# Side-chain recognition between a minibinder and a MoaD/ThiS family protein

The target is a MoaD/ThiS family protein from Chloroflexota, a relative of the small, ubiquitin-like sulfur carriers.

Target sequence: MRVQVELFGVSRLVAGEKEITLDVEEGATFRDVVRKLAEKYPGMIGDVIQPDCETLHPPNILNLNAQRMIQPHQMDESLSDGDRIILMSMSAGG

The starting design is a helical minibinder of 63 residues: MDVEKGSRVLIRGLKVLENGEAKSKRQAELIAQYVEDMIEFFERGLEEFFEIAMKSLESVLDQ

In silico complex, binder last:
């Protein structure tokens, strides 16, 4: 299935793209999207994604369909085909 | 959405870029990116994201 990811902040700088399409397995979760981003853009590891390649570096955050901010305990919820995810990523500082 | 504060923070950021006053290339990149983010979020009415971008820009400027 396909999901769209809108990249803001540091993630846009790293990727050089404002929006991308990810091909993911049926029943894929938000954590799976983070994993795919780490694979596609290794430069996101550190400031955007933690070294485990499965966890966003705080305080980076996802939003589903411009309607719901995804909390850390919701990262294993499943996505649907055609979902739009917003990633707002910030520098960790320093 | 605090548009008045947002405007002041945007103006601070734009002046730093215009005057070449960023402390590093990285700071200049972040300022420019967060300014763009604030404008896009404002245009889409994404209030929580607008405030996150504004605070991020303010934090970078206060460094």
């Amino acid at each position: 299935m396909r999901v769209q990811v809108e990249l803001f902040g540091v993630s846009r700088l790293v990727a050089g793209e404002k929006e991308i399409t990810l091909d993911v397995e049926e029943g894929a979760t938000f954590r799976d999207v983070v994993r795919k981003l780490a694979e596609k853009y290794p430069g996101m590891i550190g400031d955007v994604i933690q070294p485990d390649c499965e966890t966003l570096h705080p305080p980076n955050i996802l939003n589903l369909n411009a309607q719901r901010m995804i909390q850390p305990h919701q990262m294993d919820e499943s996505l649907s085909d055609g979902d739009r995810i917003i990633l707002m990523s910030m520098s960790a500082g320093g | 959405m605090d548009v008045e504060k947002g405007s002041r923070v945007l103006i601070r950021g734009l002046k730093v870029l215009e005057n070449g006053e960023a402390k590093s290339k990285r700071q200049a990149e972040l300022i420019a990116q967060y300014v763009e983010d604030m404008i896009e979020f404002f245009e889409r009415g994404l209030e929580e994201f607008f405030e996150i971008a504004m605070k991020s820009l303010e934090s970078v400027l206060d460094q």

The site on the target centers on strands bearing the nonpolar side chains F8, I61, M69, I86 and M88, alongside polar E6 and N63. A target helix adds V10, R12 and L13, and loops supply G9, K18, A66, M90 and S91. The binder meets this surface with its second and third helices.

All structures and outcomes here are computed predictions, and none has been confirmed by experiment. Each mutant is made from and compared with the reference, the best design so far, which at first is the starting design.

## 1. F49V and S56L

The F49V and S56L pair is a large predicted loss for binding. In the reference, binder F49 on helix 3 rests against target N63, M69, I86 and M88, while S56 only grazes target M90. The mutant cannot be placed reliably. Short, branched valine may underfill the patch, but its effect is inseparable from that of S56L.

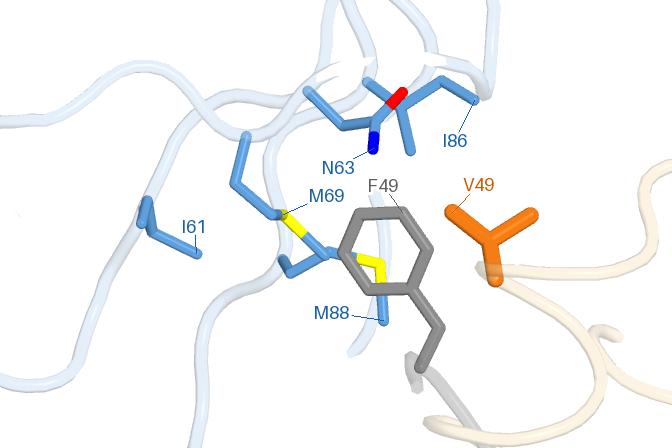
F49V beside target I61, N63, M69, I86 and M88, with the old side chain in gray, the new in orange and target residues in blue. Dashes in these pictures mark polar contacts in a single prediction; a bond that most other predictions lack is treated as absent in the text.

## 2. F41Q and S56H

With F41Q and S56H, the binder is expected to bind far less tightly. Binder F41 on helix 2 lies against target F8 and M88, a greasy surface that offers little to a polar amide. That mismatch is a plausible cause, although the mutant's position is uncertain and the histidine may contribute.

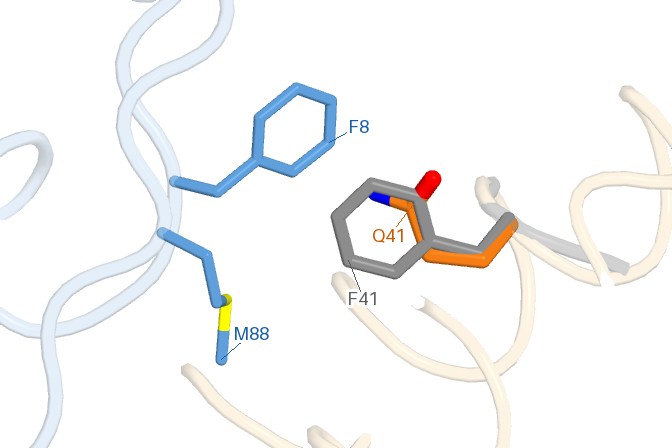
F41Q near target F8 and M88, with the mutant overlaid on the reference pose.

## 3. Q33Y and R44K

Per the model, binding after Q33Y and R44K moves sharply downward from the reference. On binder helix 2, Q33 fits against target G9, R12 and L13, and R44 forms a salt bridge with target E6. No dependable complex emerges for the mutant. Tyrosine may crowd its neighbors, or lysine may keep the charge without reproducing arginine's pairing geometry.

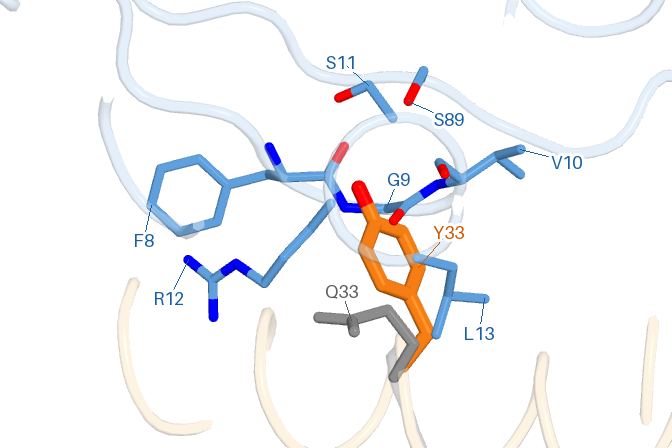
Q33Y, superposed on the reference pose, among target residues including G9, R12 and L13.

## 4. R26N and E40V

The combined R26N and E40V change seems to hurt predicted binding badly. In the reference, binder R26 on helix 2 pairs with target D47, and binder E40 lies against target F8 while bridging to R12. Both charges disappear, and the bound arrangement becomes unclear. Either mutation could be responsible.

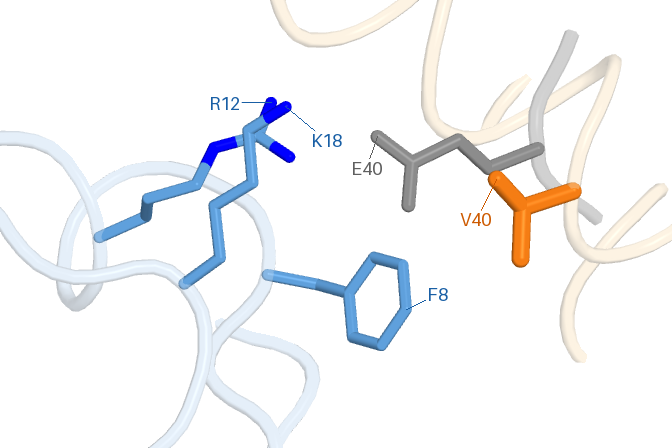
E40V with target F8, R12 and K18.

## 5. L30K

For the L30K mutant, predicted affinity falls relative to the reference. Binder L30 on helix 2 only brushes target V10, L13 and S91. The lysine leans on S91 and hydrogen-bonds to it, and binder Q63 gains a contact with target G93. These added contacts do not explain the loss. Possibly a charge is costly to shield from water beside nonpolar V10 and L13.

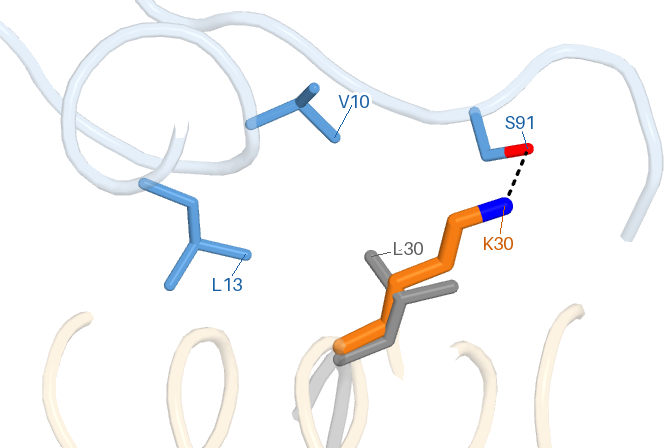
L30K beside target V10, L13 and S91.

## 6. F49W

F49W is a large loss for modelled binding. Tryptophan preserves the aromatic character that binder F49 presents to target N63, M69, I86 and M88, yet the mutant finds no convincing placement. Since this mutation stands alone, it suggests that the patch has too little room for a fused ring.

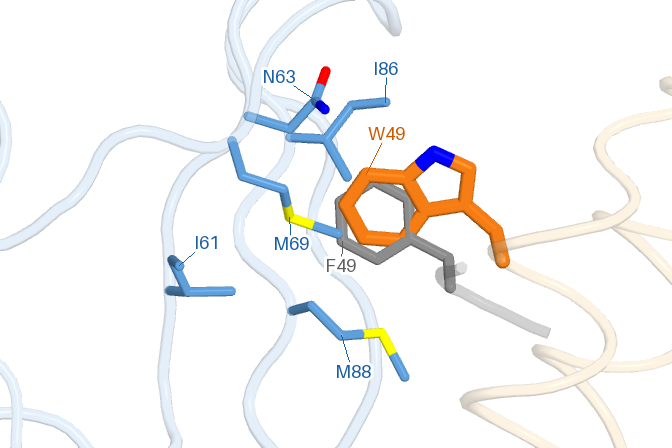
F49W with target I61, N63, M69, I86 and M88.

## 7. R26V and F49Y

With R26V and F49Y, the binder is expected to bind much less tightly. Valine cannot keep the salt bridge to target D47, and tyrosine adds a hydroxyl to the ring facing target M69, I86 and M88. Extra length and polarity may suit that patch poorly, but the complex is ill-defined and neither mutation is isolated.

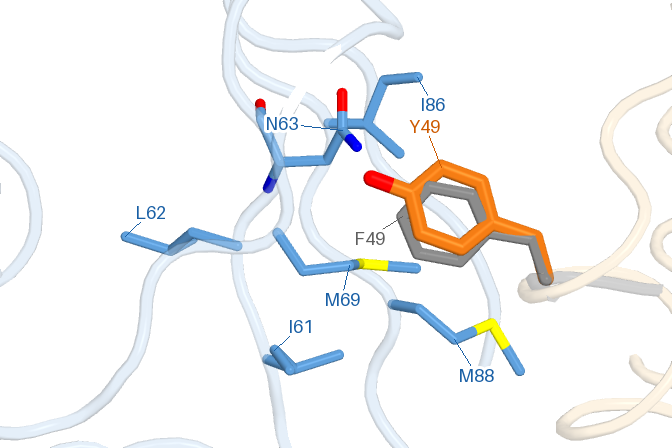
F49Y, laid over the reference pose, near target residues including N63, M69, I86 and M88.

## 8. E40N

Computed binding moves steeply downward from the reference after E40N. Asparagine is neutral and shorter than binder E40, so it cannot form the salt bridge with target R12 and offers less surface to target F8. With no trustworthy structure of the mutant, lost charge and lost reach both remain possible causes.

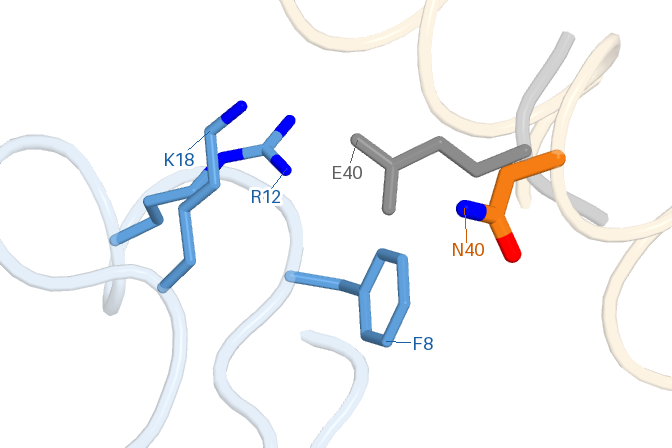
E40N beside target F8, R12 and K18.

## 9. D37P and E40D

The D37P and E40D change appears to hurt greatly in the prediction. Binder D37 touches target F8 and hydrogen-bonds to the backbone of target G9. Proline lacks that polar side chain and tends to kink a helix, while aspartate at binder position 40 may fall short of target R12. Both readings are tentative, as the mutant's docking is unresolved.

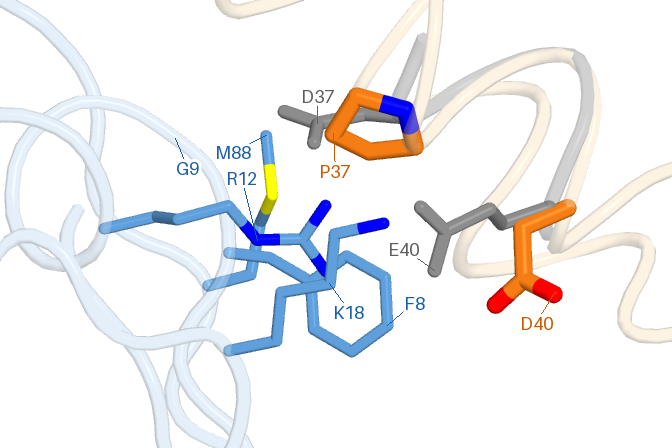
D37P and E40D, overlaid on the reference pose, with target F8, G9, R12, K18 and M88.

## 10. E40Q

For the E40Q mutant, predicted affinity falls far below that of the reference. Glutamine has nearly the size and shape of glutamate and could in principle still cover target F8, yet no reliable complex results. This comparison points to the negative charge of binder E40, paired with target R12, as an important feature.

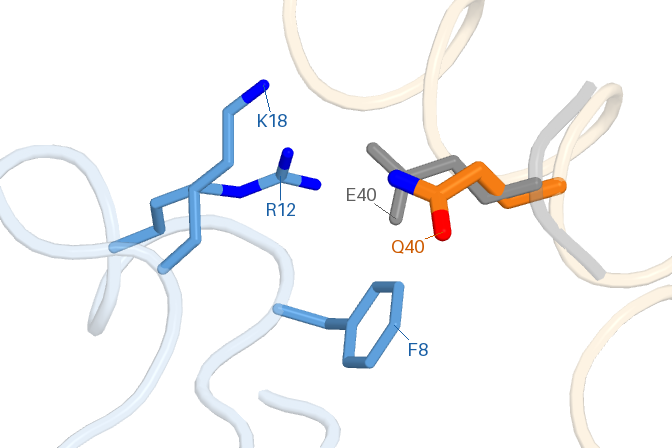
E40Q near target F8, R12 and K18.

## 11. A53I

A53I is a predicted loss for binding. Binder A53 on helix 3 makes only glancing contact with target M88, and with isoleucine there the binder's placement becomes doubtful. A light contact need not mean spare room: the bulkier side chain may hold the helix away from the target.

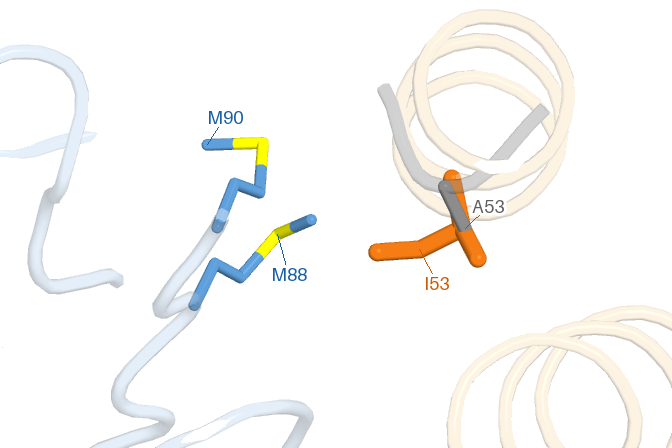
A53I beside target M88 and M90.

## 12. R44Y

With R44Y, the binder is expected to hold the target far less tightly. Tyrosine cannot replace the salt bridge from binder R44 to target E6, and the mutant has no well-defined bound position. The likely cost is the missing charge pair, though the rigid ring may also fit badly.

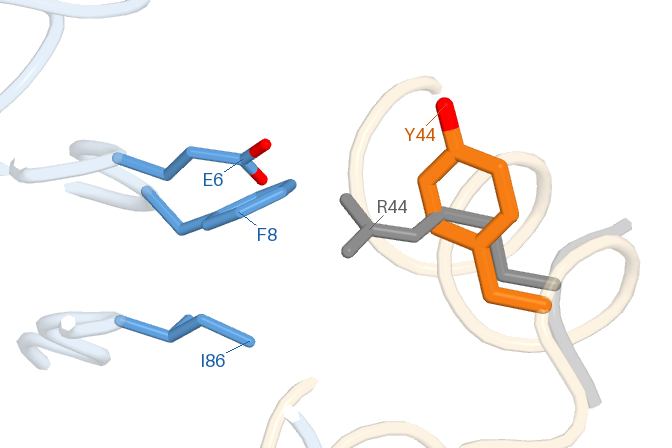
R44Y with target E6, F8 and I86.

## 13. F49I

Per the model, F49I sends binding far below the reference. Isoleucine is hydrophobic, as target M69, I86 and M88 are, but the mutant cannot be docked with confidence. Greasiness alone is apparently insufficient. Like valine, isoleucine branches next to the backbone, which may keep it from reaching the surface that binder F49 covers.

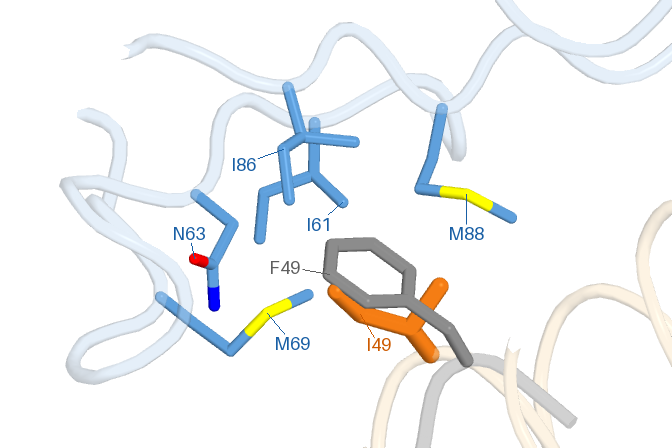
F49I among target I61, N63, M69, I86 and M88.

## 14. S59N

The S59N change seems to help predicted binding, and this mutant replaces the starting design as the reference. Binder position 59 lies toward the end of helix 3, where neither serine nor asparagine keeps a consistent contact with the target. The contacts therefore leave the gain unexplained.

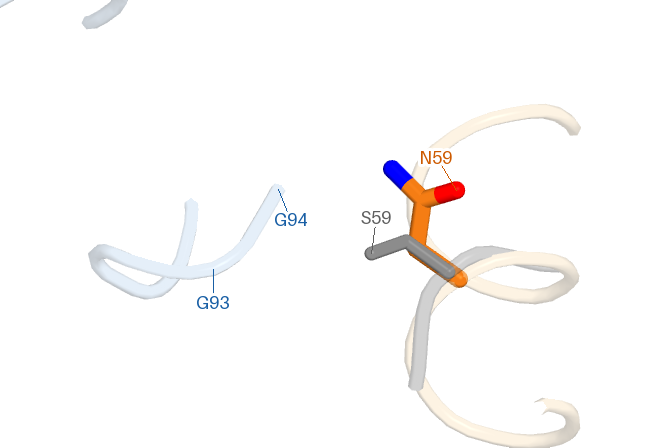
S59N with target G93 and G94.

## 15. E36W and E40D

For the E36W and E40D mutant, computed affinity falls steeply relative to the new reference. Binder E36 on helix 2 forms salt bridges with target R12 and K18, and binder E40 shares R12. Removing one acid and shortening the other probably disrupts this network, although the mutant's geometry is uncertain and the two effects cannot be separated.

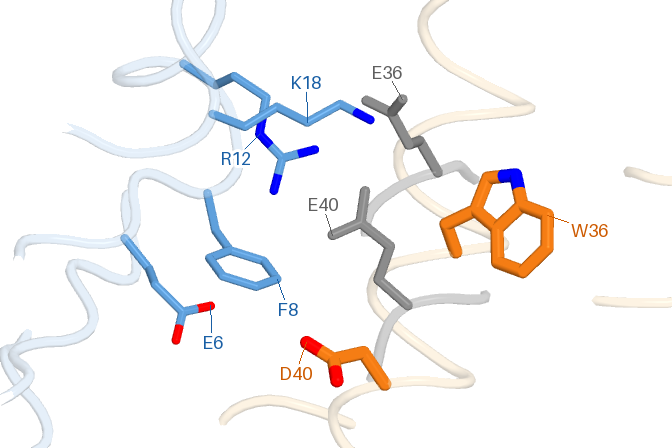
E36W and E40D near target E6, F8, R12 and K18.

## 16. R26L and F49L

The R26L and F49L pair is a large predicted gain for binding, and both join S59N in the reference. Binder L49 retains the contacts of phenylalanine with target N63, M69, I86 and M88, and binder L46, in a loop, now settles against target A66. Binder L26 gives up the salt bridge to target D47 and makes no lasting contact.

Leucine branches farther from the backbone than valine or isoleucine and is smaller than the aromatics, so at position 49 it may allow a snugger fit. R26L could also contribute, and the credit belongs to the pair.

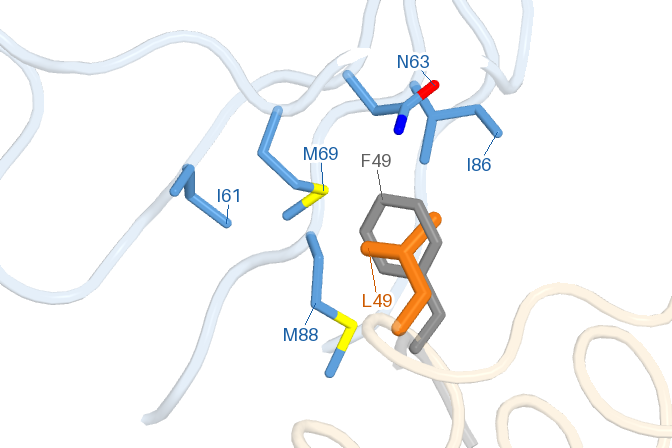
F49L with target I61, N63, M69, I86 and M88.

## 17. Q33M and E36D

With Q33M and E36D, the binder is expected to bind far less tightly than the reference. Binder M33 keeps contact with target G9 and L13 but exchanges R12 for V10. The shorter binder D36 loses the salt bridges to target R12 and K18 and merely skims R12.

Neighboring acids change partners. Binder D37 now pairs with target R12, while binder E40 leaves R12 for target K18 and approaches the like-charged target E6. That repulsion and the broken bridges plausibly outweigh the new pairings, though neither mutation can be blamed alone.

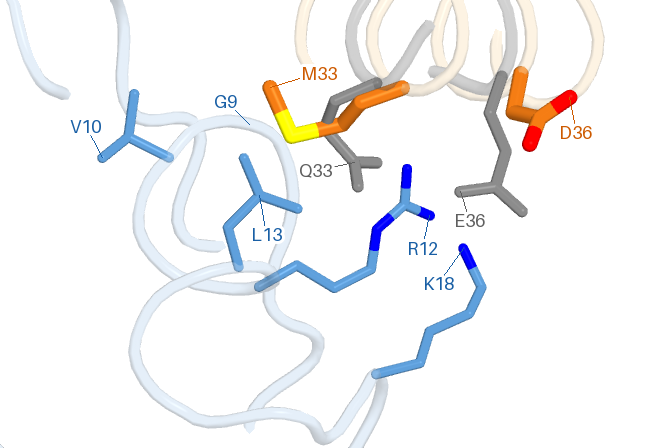
Q33M and E36D with target G9, V10, R12, L13 and K18.

## The final design and the target's preferences

The best design overall is mutant 16, which carries R26L, F49L and S59N. Its interface is modelled with confidence, and it is predicted to bind far better than the starting design.

Final sequence: MDVEKGSRVLIRGLKVLENGEAKSKLQAELIAQYVEDMIEFFERGLEELFEIAMKSLENVLDQ

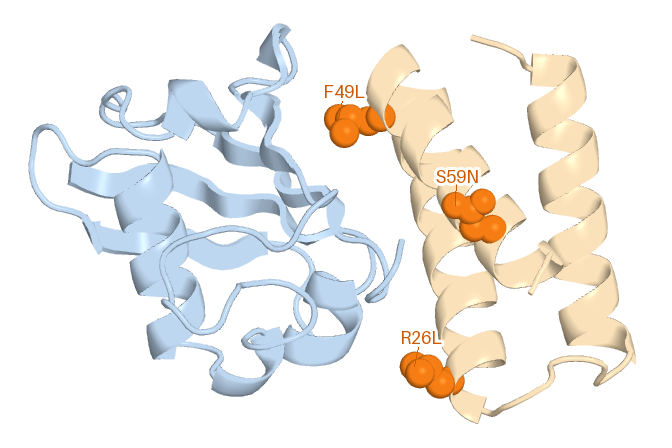
The final complex, with the target in pale blue, the binder in pale orange and side chains that differ from the start as orange spheres.

The predictions favor a closely fitted nonpolar center. Binder F41 covers target F8, I86 and M88, and binder L49 sits against target N63, M69, I86 and M88. Around them, binder L46, E48 and I52 meet target A66, M69 and the M88/M90 pair, respectively. Shape appears to matter at position 49: the best design has leucine, phenylalanine is workable, and isoleucine or tryptophan alone fares far worse, as do the double mutants containing valine or tyrosine.

Along binder helix 2, the predictions favor long side chains of complementary charge: E40 for target R12, E36 for target R12 and K18, and R44 for target E6. Single mutations support E40 and R44, whereas the evidence for E36 comes from double mutants. Binder D37 and Y34 add hydrogen bonds to the target backbone at G9 and S91, and binder Q33 lies against target G9, R12 and L13. The salt bridge to target D47 appears dispensable, and asparagine is preferred at binder position 59 for reasons the contacts do not reveal.

The predictions argue against neutralizing the binder's charges at 40 and 44, placing lysine at 30, or enlarging A53 to isoleucine. On the weaker evidence of paired mutations, they also disfavor shortened acids at 36 and 40, a polar residue at 41 and proline at 37.